Nanobody variants against an Arabidopsis OTU domain

The target was the OTU domain of OVARIAN TUMOR DOMAIN-containing deubiquitinating enzyme 4 from Arabidopsis thaliana.

Target sequence: YSIIGIPGDGRCLFRSVAHGFCLRSGKLAPGEKMQRELADELRTRVADEFIQRRQETEWFVEGDFDTYVRQIRDPHVWGGEPELFMASHVLQMPITVYMKDDKAGGLISIAEYGQEYGKDDPIRVLYHGFGHYDALLLH

Starting nanobody (VHH), numbered sequentially along the chain: QLQLVESGGGLVQAGGSMRLSCAASGSVTFKAAGWHRQAPGKQRELVAAIKDEKTTYDDSVKGRFTISRDNTKNTVYLQMNSLKVEDTAVYYCARVSREGDWKMYWGQGTQVTVSS

Co-folded model of the target and the binder:
């Protein structure tokens, strides 16, 4: 596997997903400016997706729904797995979250989203802990 | 491995009642739960949820269904009264962990069939 390092600027989840989306779509890896723009666009669409699916999502978000969505629209607020769940709907693609297995030295899958859109060739992200994500390629 | 196990489904006549249970193995505690259903040829839909002490219901089941929990048994219930043929579906329990990283768990589903 290959890890594509992502800047830790509060956008890392959205950058990682946008990067994987480009490669899965048969496009070249985005440069820094394009990656940032796609990440910010994805963030906005994810926030809109929460609202469109409020009846399906309010029960699992932390705290007040309107406050939660307003906060996630801020480009420096860190995203988490609820945002990956919505990103799978926005992109209509499966997303798989990995962590490194400290004992075995490989990767373990810790979450899957968007399985209704297929199970082949998901967008893959690596969670390091402490809110940081990188893009991940399996060969 | 945490497992969610739904039980209590089966065949019931219209107008009848049924209670579904969703038990979790292990010591994990949860902050929220939702009962979902999927009828043949339809999309899965949330019918009832409980977050902390607040409950919500889909309009189609309000006044007929009640979600509740028993923290001592780590179990969530769905009491279904005045059942209609339209309530026929596979019912799924979903729960979200209280501590640590956010994680959603799903049960395997239990069939509820309402005959006229």
């Amino acid at each position: 596997y290959s890890i594509i390092g992502i800047p830790g600027d509060g956008r890392c989840l959205f950058r990682s997903v946008a990067h994987g989306f480009c490669l899965r779509s048969g496009k070249l890896a985005p440069g820094e400016k394009m990656q940032r723009e796609l990440a910010d666009e994805l963030r906005t669409r994810v926030a809109d997706e929460f609202i469109q699916r409020r009846q399906e999502t309010e029960w699992f978000v932390e705290g007040d729904f309107d406050t939660y969505v307003r906060q996630i629209r801020d480009p420096h607020v860190w995203g988490g797995e609820p945002e990956l769940f919505m990103a799978s709907h926005v992109l209509q693609m499966p997303i798989t979250v990995y962590m490194k297995d400290d004992k075995a030295g490989g990767l373990i899958s810790i979450a899957e989203y968007g399985q209704e859109y297929g199970k082949d060739d998901p967008i893959r992200v690596l969670y390091h802990g402490f809110g940081h994500y990188d893009a991940l390629l399996l060969h | 491995q945490l497992q969610l196990v739904e039980s209590g489904g089966g065949l019931v006549q219209a107008g009848g009642s049924m209670r579904l249970s969703c038990a979790a193995s292990g010591s994990v505690t949860f902050k929220a739960a939702g009962w979902h259903r999927q009828a043949p040829g339809k999309q899965r839909e949330l019918v009832a949820a409980i977050k902390d002490e607040k409950t919500t219901y889909d309009d189609s089941v309000k006044g007929r269904f009640t979600i509740s929990r028993d923290n001592t048994k780590n179990t969530v219930y769905l009491q279904m009264n005045s059942l209609k043929v339209e309530d026929t579906a596979v019912y799924y329990c979903a729960r979200v962990s209280r501590e640590g990283d956010w994680k959603m768990y799903w049960g395997q589903g239990t069939q509820v069939t309402v005959s006229s």

All structures and outcomes here came from computational predictions of the binding interface, and none was measured.

The first design mutated tryptophan 102 to phenylalanine in the binder's CDR3, and it ranked far lower than the starting baseline. Trp102 had hydrogen-bonded to the backbone of target Phe60 and rested against target Phe60, Glu81, Pro82 and Tyr113. The mutant could not be placed reliably on the target. Phenylalanine is smaller and lacks the indole NH, so losing that donor may have contributed.

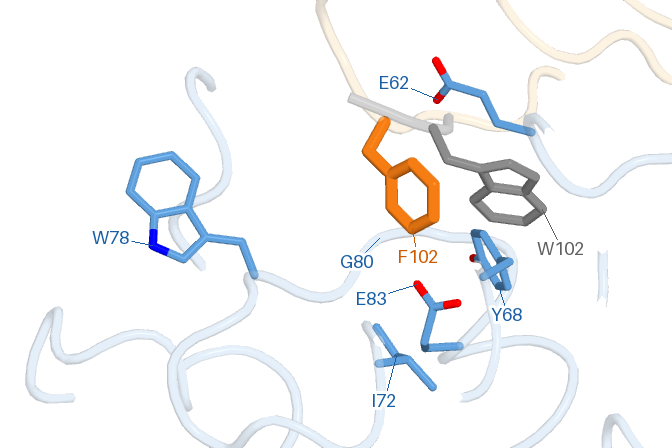
Tryptophan 102 to phenylalanine, with the old binder laid onto the new pose, the old side chain gray, the new one orange, and target residues including Glu62, Tyr68 and Trp78 blue. In every panel, a dashed line is a polar contact in that particular model; the discussion ignores those that don't recur across predictions.

Mutating alanine 32 to valine in CDR1 was predicted to diminish binding sharply. The methyl group of Ala32 had touched target Trp59, whereas the valine design had no dependable binding mode. A branched side chain may have been too bulky so close to that ring.

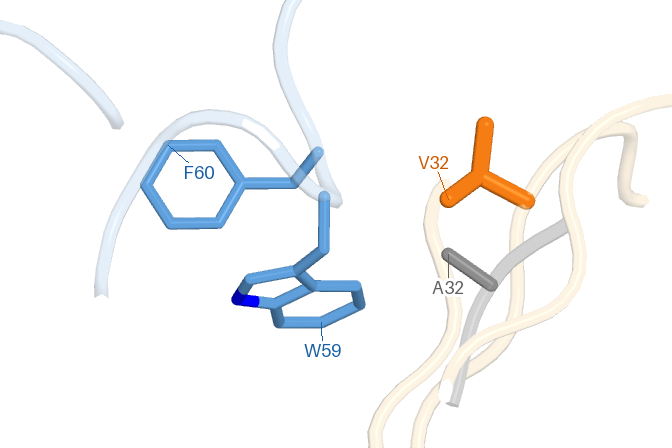
Alanine 32 to valine, with target Trp59 and Phe60.

The next design combined lysine 31 to methionine with alanine 33 to serine, both in CDR1. It outperformed the start in silico and became the baseline. Lys31 had formed a salt bridge with target Glu62, while the flexible, nonpolar Met31 lay along target Phe60, Val61 and Glu62. Residue 33 only grazed target Trp59 in either form, and binder Met104 lost contact with target Phe85. This comparison could not assign the gain to either mutation.

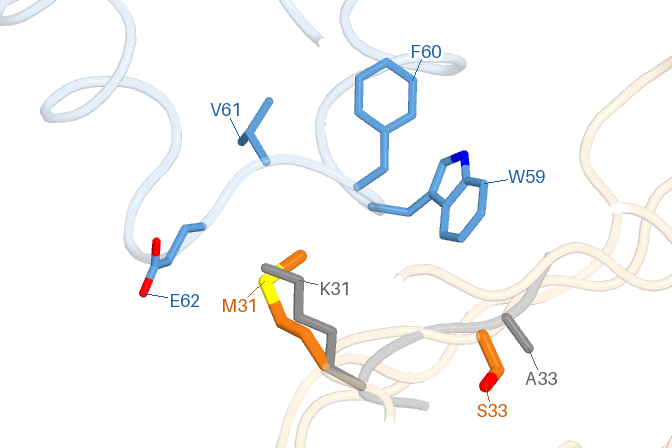
Lysine 31 to methionine and alanine 33 to serine, with target Trp59, Phe60, Val61 and Glu62.

With alanine 32 mutated to serine, the design ranked higher and was carried forward as the baseline. Ser32 kept the contact with target Trp59 and added a hydrogen bond to its backbone. Taken with the valine result, this suggested a tight space with room for a small hydroxyl that had a polar partner, but not for a branched hydrocarbon.

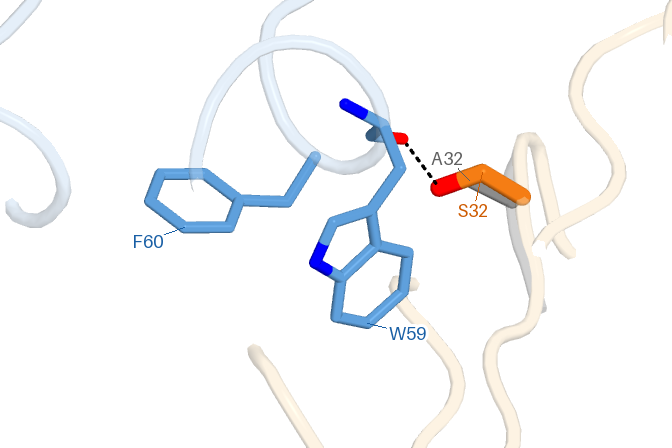
Alanine 32 to serine, with target Trp59 and Phe60.

Changing lysine 103 to arginine in CDR3 left the ranking about level, and the baseline stood. A hydrogen bond to the backbone of target Ile110 gave way to a salt bridge with target Glu81, and binder Asp58 gained a hydrogen bond to target Gln55. The two arrangements were apparently of similar worth.

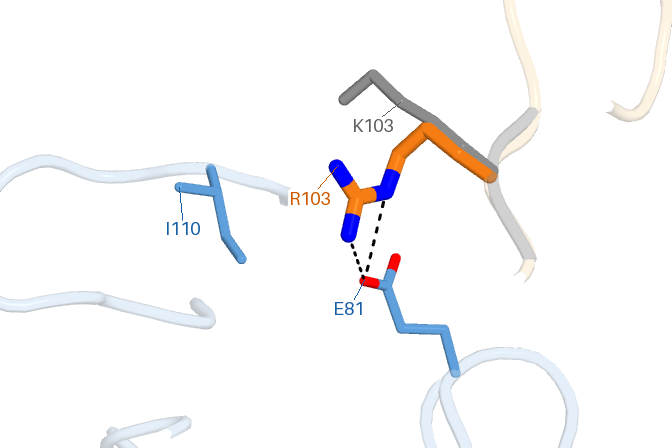
Lysine 103 to arginine, with target Glu81 and Ile110.

A design pairing methionine 31 to phenylalanine in CDR1 with lysine 51 to tryptophan in CDR2 underperformed badly in silico. Met31 had covered target Phe60 through Glu62, and Lys51 had hydrogen-bonded to the backbone of target Glu58, Val61 and Gly63. No trustworthy complex emerged with the two aromatics. Tryptophan could hardly have reproduced the bonds of lysine's ammonium group, although either mutation might have been responsible.

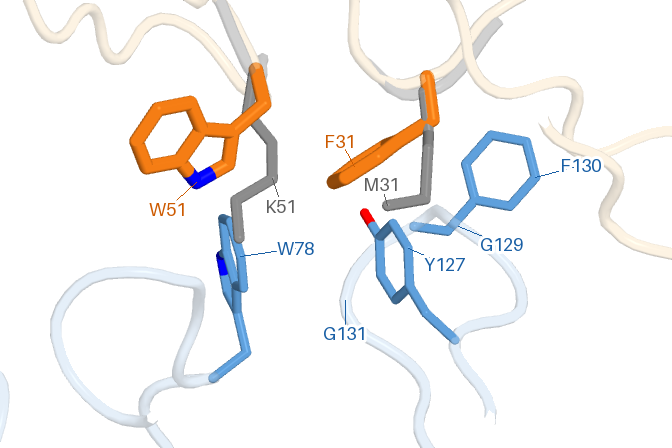
Methionine 31 to phenylalanine and lysine 51 to tryptophan, with the old binder laid onto the new pose and target residues including Trp78, Tyr127 and Phe130.

Mutating arginine 98 to glycine in CDR3 was predicted to diminish binding. Arg98 had both leaned against target Glu62 and formed a salt bridge with it, while Gly98 scarcely reached it. Binder Asp101 also lost its hold on target Tyr127. New contacts elsewhere, including a hydrogen bond from the backbone of binder Glu99 to target Glu62, did not compensate. Removing the side chain probably cost packing and may have loosened the loop.

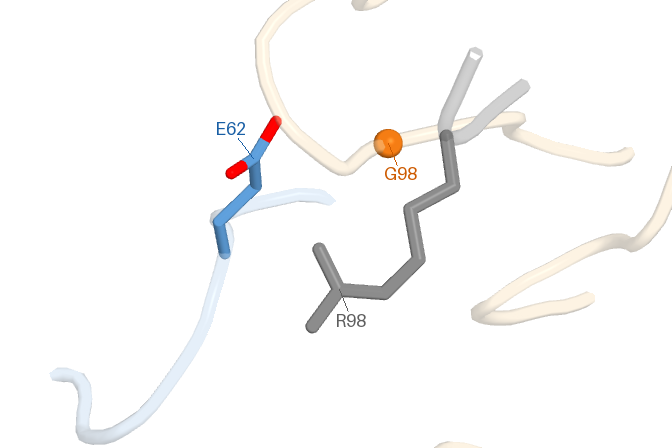
Arginine 98 to glycine, with target Glu62.

The design carrying lysine 51 to threonine ranked far lower. The hydrogen bonds to the backbone of target Glu58, Val61 and Gly63 vanished, leaving only a glancing contact with target Trp59, and binder Met31 came away from target Phe60. Gains at binder Asp58 and Trp102 did not offset this. Lysine's long chain and charged tip seemed suited to gathering the backbone carbonyls where the target's helix gave way to a loop, beyond the reach of threonine.

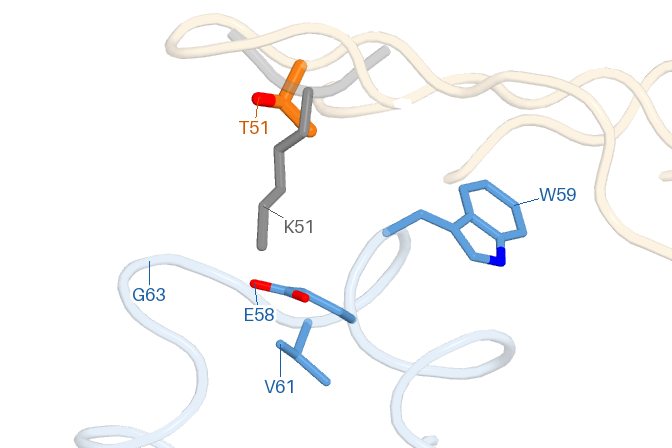
Lysine 51 to threonine, with target Glu58, Trp59, Val61 and Gly63.

Together, lysine 51 to tyrosine and arginine 98 to histidine were predicted to diminish binding greatly. The old residues had supplied the bonds to the target backbone and the salt bridge to target Glu62. The new complex was too uncertain for its contacts to be read. The result fitted a need for Lys51, but the histidine's share could not be separated.

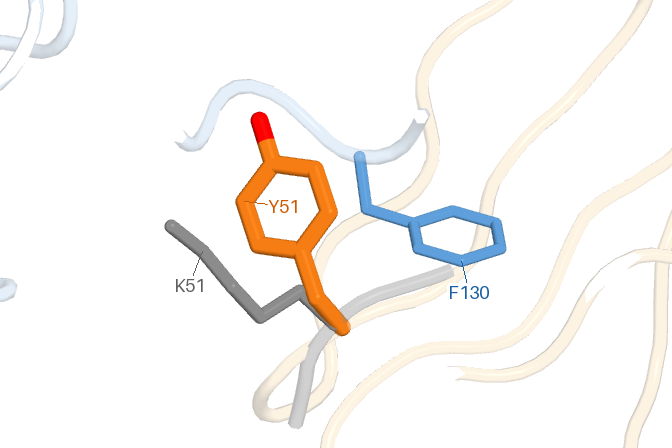
Lysine 51 to tyrosine, with the old binder laid onto the new pose and target Phe130.

Tryptophan 102 to phenylalanine, now made on the baseline with its altered CDR1, underperformed in silico. This time the complex could be interpreted. Phe102 still sat against target Phe60, Glu81 and Pro82, but the hydrogen bond to the Phe60 backbone was gone. An aromatic ring therefore seemed to do only part of tryptophan's job.

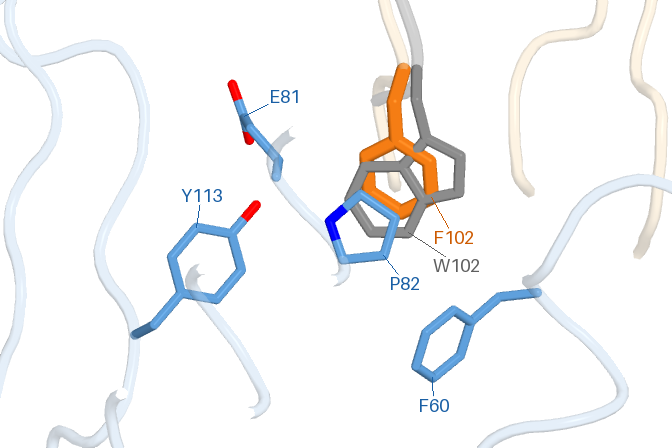
Tryptophan 102 to phenylalanine, with target Phe60, Glu81, Pro82 and Tyr113.

Combining serine 33 to phenylalanine in CDR1 with valine 96 to tyrosine in CDR3 gave a design that ranked far lower. Ser33 had been peripheral, whereas Val96 had nestled against target Trp59 and Phe60. The mutant found no well-defined position on the target. Crowding of those rings by tyrosine was a plausible cause, though neither mutation was tested alone.

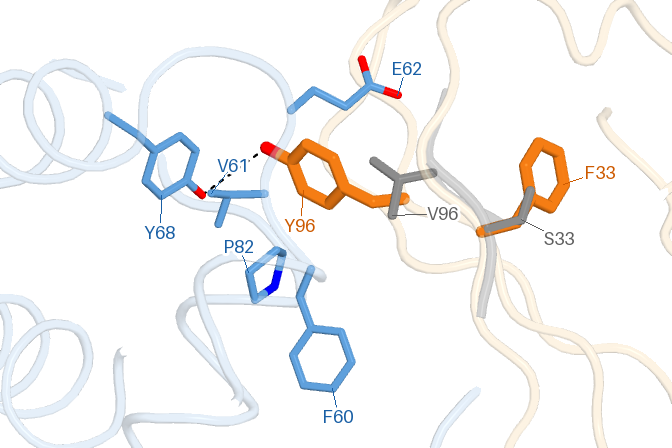
Valine 96 to tyrosine and serine 33 to phenylalanine, with the old binder laid onto the new pose and target residues including Phe60, Val61 and Glu62.

Aspartate 101 to phenylalanine in CDR3 performed about as well as the baseline in silico and was not kept. Asp101 had touched and hydrogen-bonded to target Tyr127, while Phe101 had no consistent partner. Meanwhile binder Asp58 bonded to target Gln55, and binder Trp102 reached target Tyr113. Either the Tyr127 contact mattered little or these gains balanced its loss.

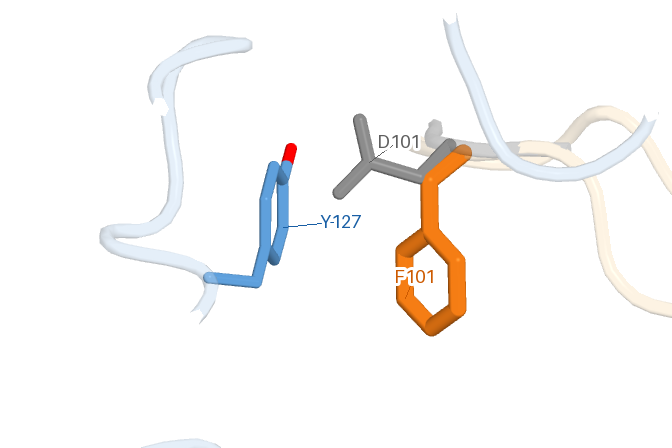
Aspartate 101 to phenylalanine, with target Tyr127.

Returning methionine 31 to lysine was predicted to leave binding essentially unchanged, so Met31 stayed. Its contacts with target Phe60, Val61 and Glu62 disappeared, and the lysine formed no lasting contact in their place, although binder Lys51 now touched target Trp59. With Ser32 present, the methionine's packing appeared dispensable.

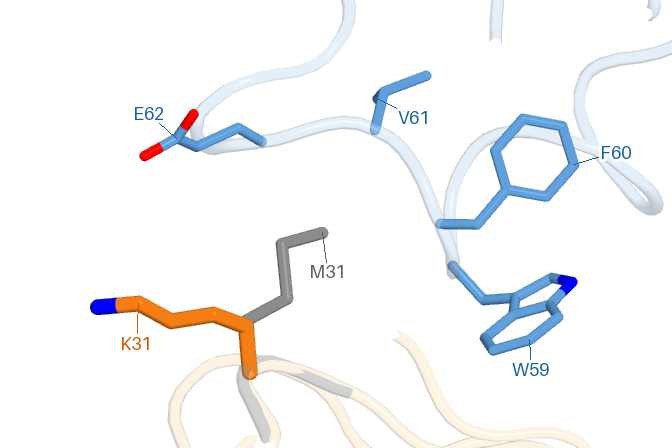
Methionine 31 to lysine, with target Trp59, Phe60, Val61 and Glu62.

Alanine 94 to valine, at the base of CDR3, ranked lower than the baseline. Both side chains met target Trp59, and binder Met104 even regained target Phe85, so the contacts did not explain the decline. The space beside Trp59 may simply have fitted a methyl group better.

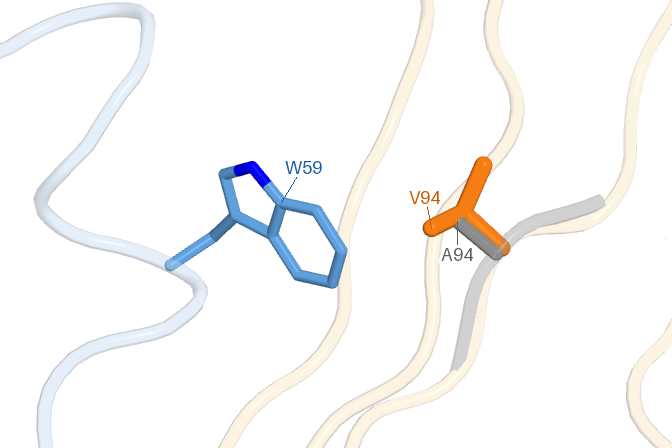
Alanine 94 to valine, with target Trp59.

When tryptophan 102 was mutated to asparagine, the design underperformed severely in silico. Trp102 had provided a backbone hydrogen bond to target Phe60 and a broad face against target Phe60, Glu81 and Pro82, and without it the binder's placement became uncertain. Asparagine can donate a hydrogen bond but is short and polar. Its larger penalty than phenylalanine's on the same baseline suggested that aromatic bulk mattered.

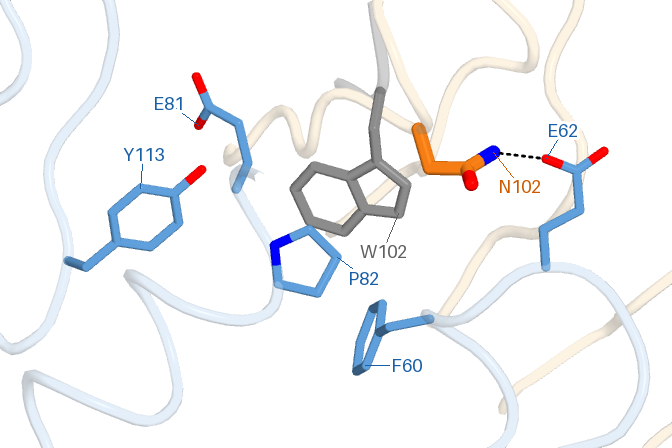
Tryptophan 102 to asparagine, with target residues including Phe60, Glu81 and Pro82.

Reverting serine 33 to alanine made little difference to the ranking, and the baseline kept Ser33. Either residue only brushed target Trp59. Binder Leu46 and Lys51 gained contacts with target Glu56 and Trp59, respectively, while binder Asp101 lost target Tyr127. Thus neither half of the earlier paired CDR1 mutation proved necessary when reverted singly in this background.

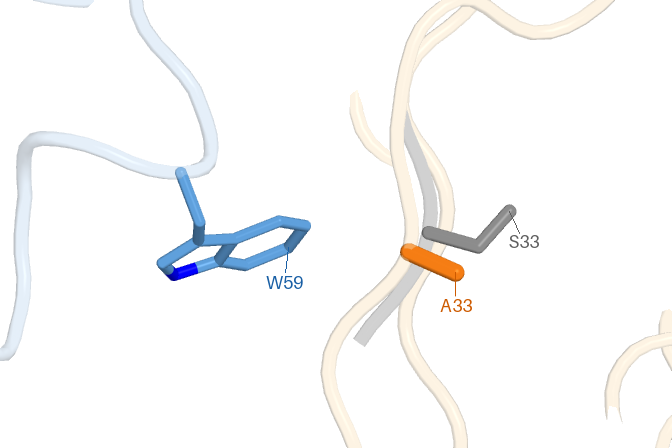
Serine 33 to alanine, with target Trp59.

Serine 33 to tryptophan was predicted to diminish binding. Despite its size, Trp33 made no more than the same marginal contact with target Trp59. Binder Lys51, Trp102 and Met104 gained contacts, while binder Met31 lost target Val61. These shifts offered no clear explanation, though the large ring may have disturbed CDR1.

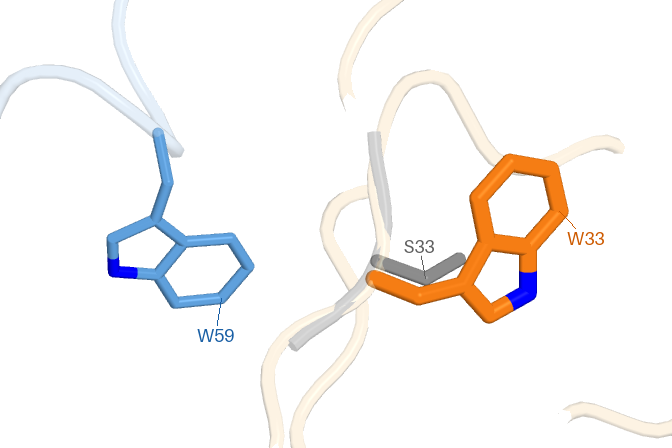
Serine 33 to tryptophan, with target Trp59.

The design with methionine 104 mutated to isoleucine in CDR3 ranked lower. Both residues lay against target Trp59 and Phe60. Elsewhere binder Asp58 and Trp102 gained contacts, but binder Lys54 came close to the likewise positive target Arg54. That repulsion, or a poorer fit of the stiffer, branched isoleucine against the rings, could have accounted for the loss.

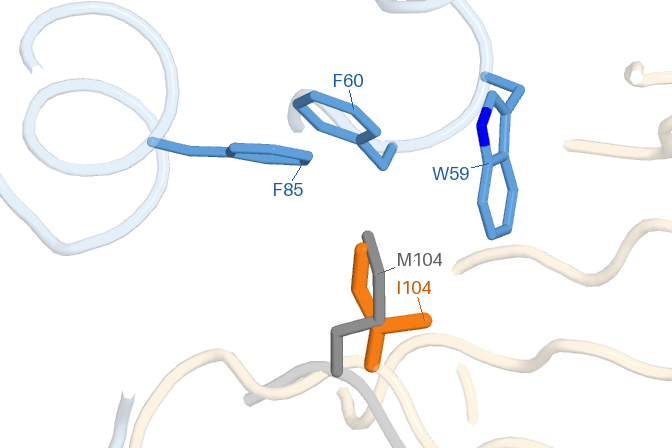
Methionine 104 to isoleucine, with target Trp59, Phe60 and Phe85.

Arginine 98 to glutamine slightly outperformed the baseline in silico and was kept. Gln98 stayed against target Glu62 but gave up the salt bridge. Alongside the glycine result, this suggested that having a side chain to pack here mattered more than having a positive charge. The contacts did not show why glutamine held its small edge.

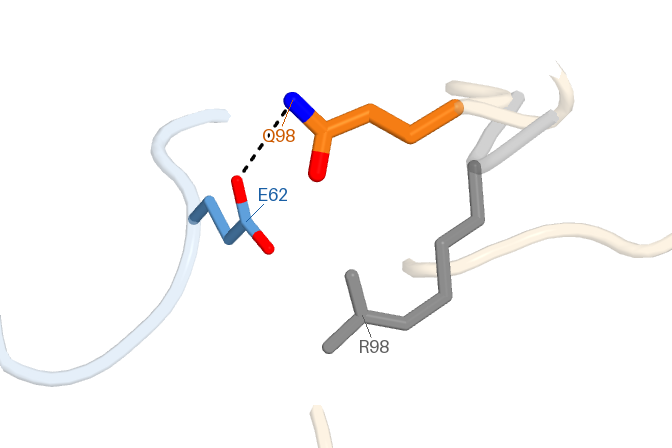
Arginine 98 to glutamine, with target Glu62.

That design was the best overall, ranking far higher than the start and having a confidently predicted interface. It carried lysine 31 to methionine, alanine 32 to serine, alanine 33 to serine and arginine 98 to glutamine.

Final sequence: QLQLVESGGGLVQAGGSMRLSCAASGSVTFMSSGWHRQAPGKQRELVAAIKDEKTTYDDSVKGRFTISRDNTKNTVYLQMNSLKVEDTAVYYCARVSQEGDWKMYWGQGTQVTVSS

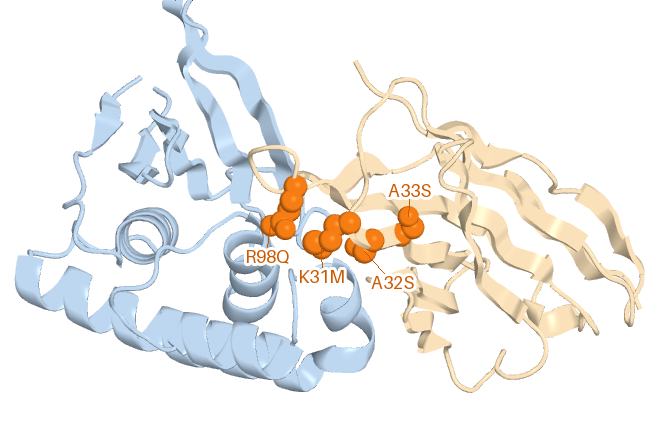
The whole final complex, with the target pale blue, the binder pale orange and the side chains that differ from the start as orange spheres.

Overall, the predictions favored a binder that enclosed target Trp59 and Phe60 and hydrogen-bonded to the nearby backbone. Binder His36, Leu46, Ala49, Ala94, Val96 and Met104 formed a largely nonpolar cradle for Trp59, with the last two also meeting Phe60. The backbone bonds came from a small serine at binder position 32, a long, charged lysine at 51 and a tryptophan at 102, which supplied both a donor and a broad ring. Near target Glu62, glutamine or arginine served at binder position 98, with a slight preference for glutamine. There was more freedom at binder positions 31 (methionine or lysine), 33 (serine or alanine), 101 (aspartate or phenylalanine) and 103 (lysine or arginine).

The predictions disfavored replacing binder Lys51 or Trp102, stripping position 98 to glycine, putting a large aromatic at 33, and placing beta-branched residues at 32, 94 or 104. Tyrosine at 96 was also suspect, though it appeared only in a pair. Around target Trp59, a close fit with well-placed hydrogen bond donors was favored over added bulk.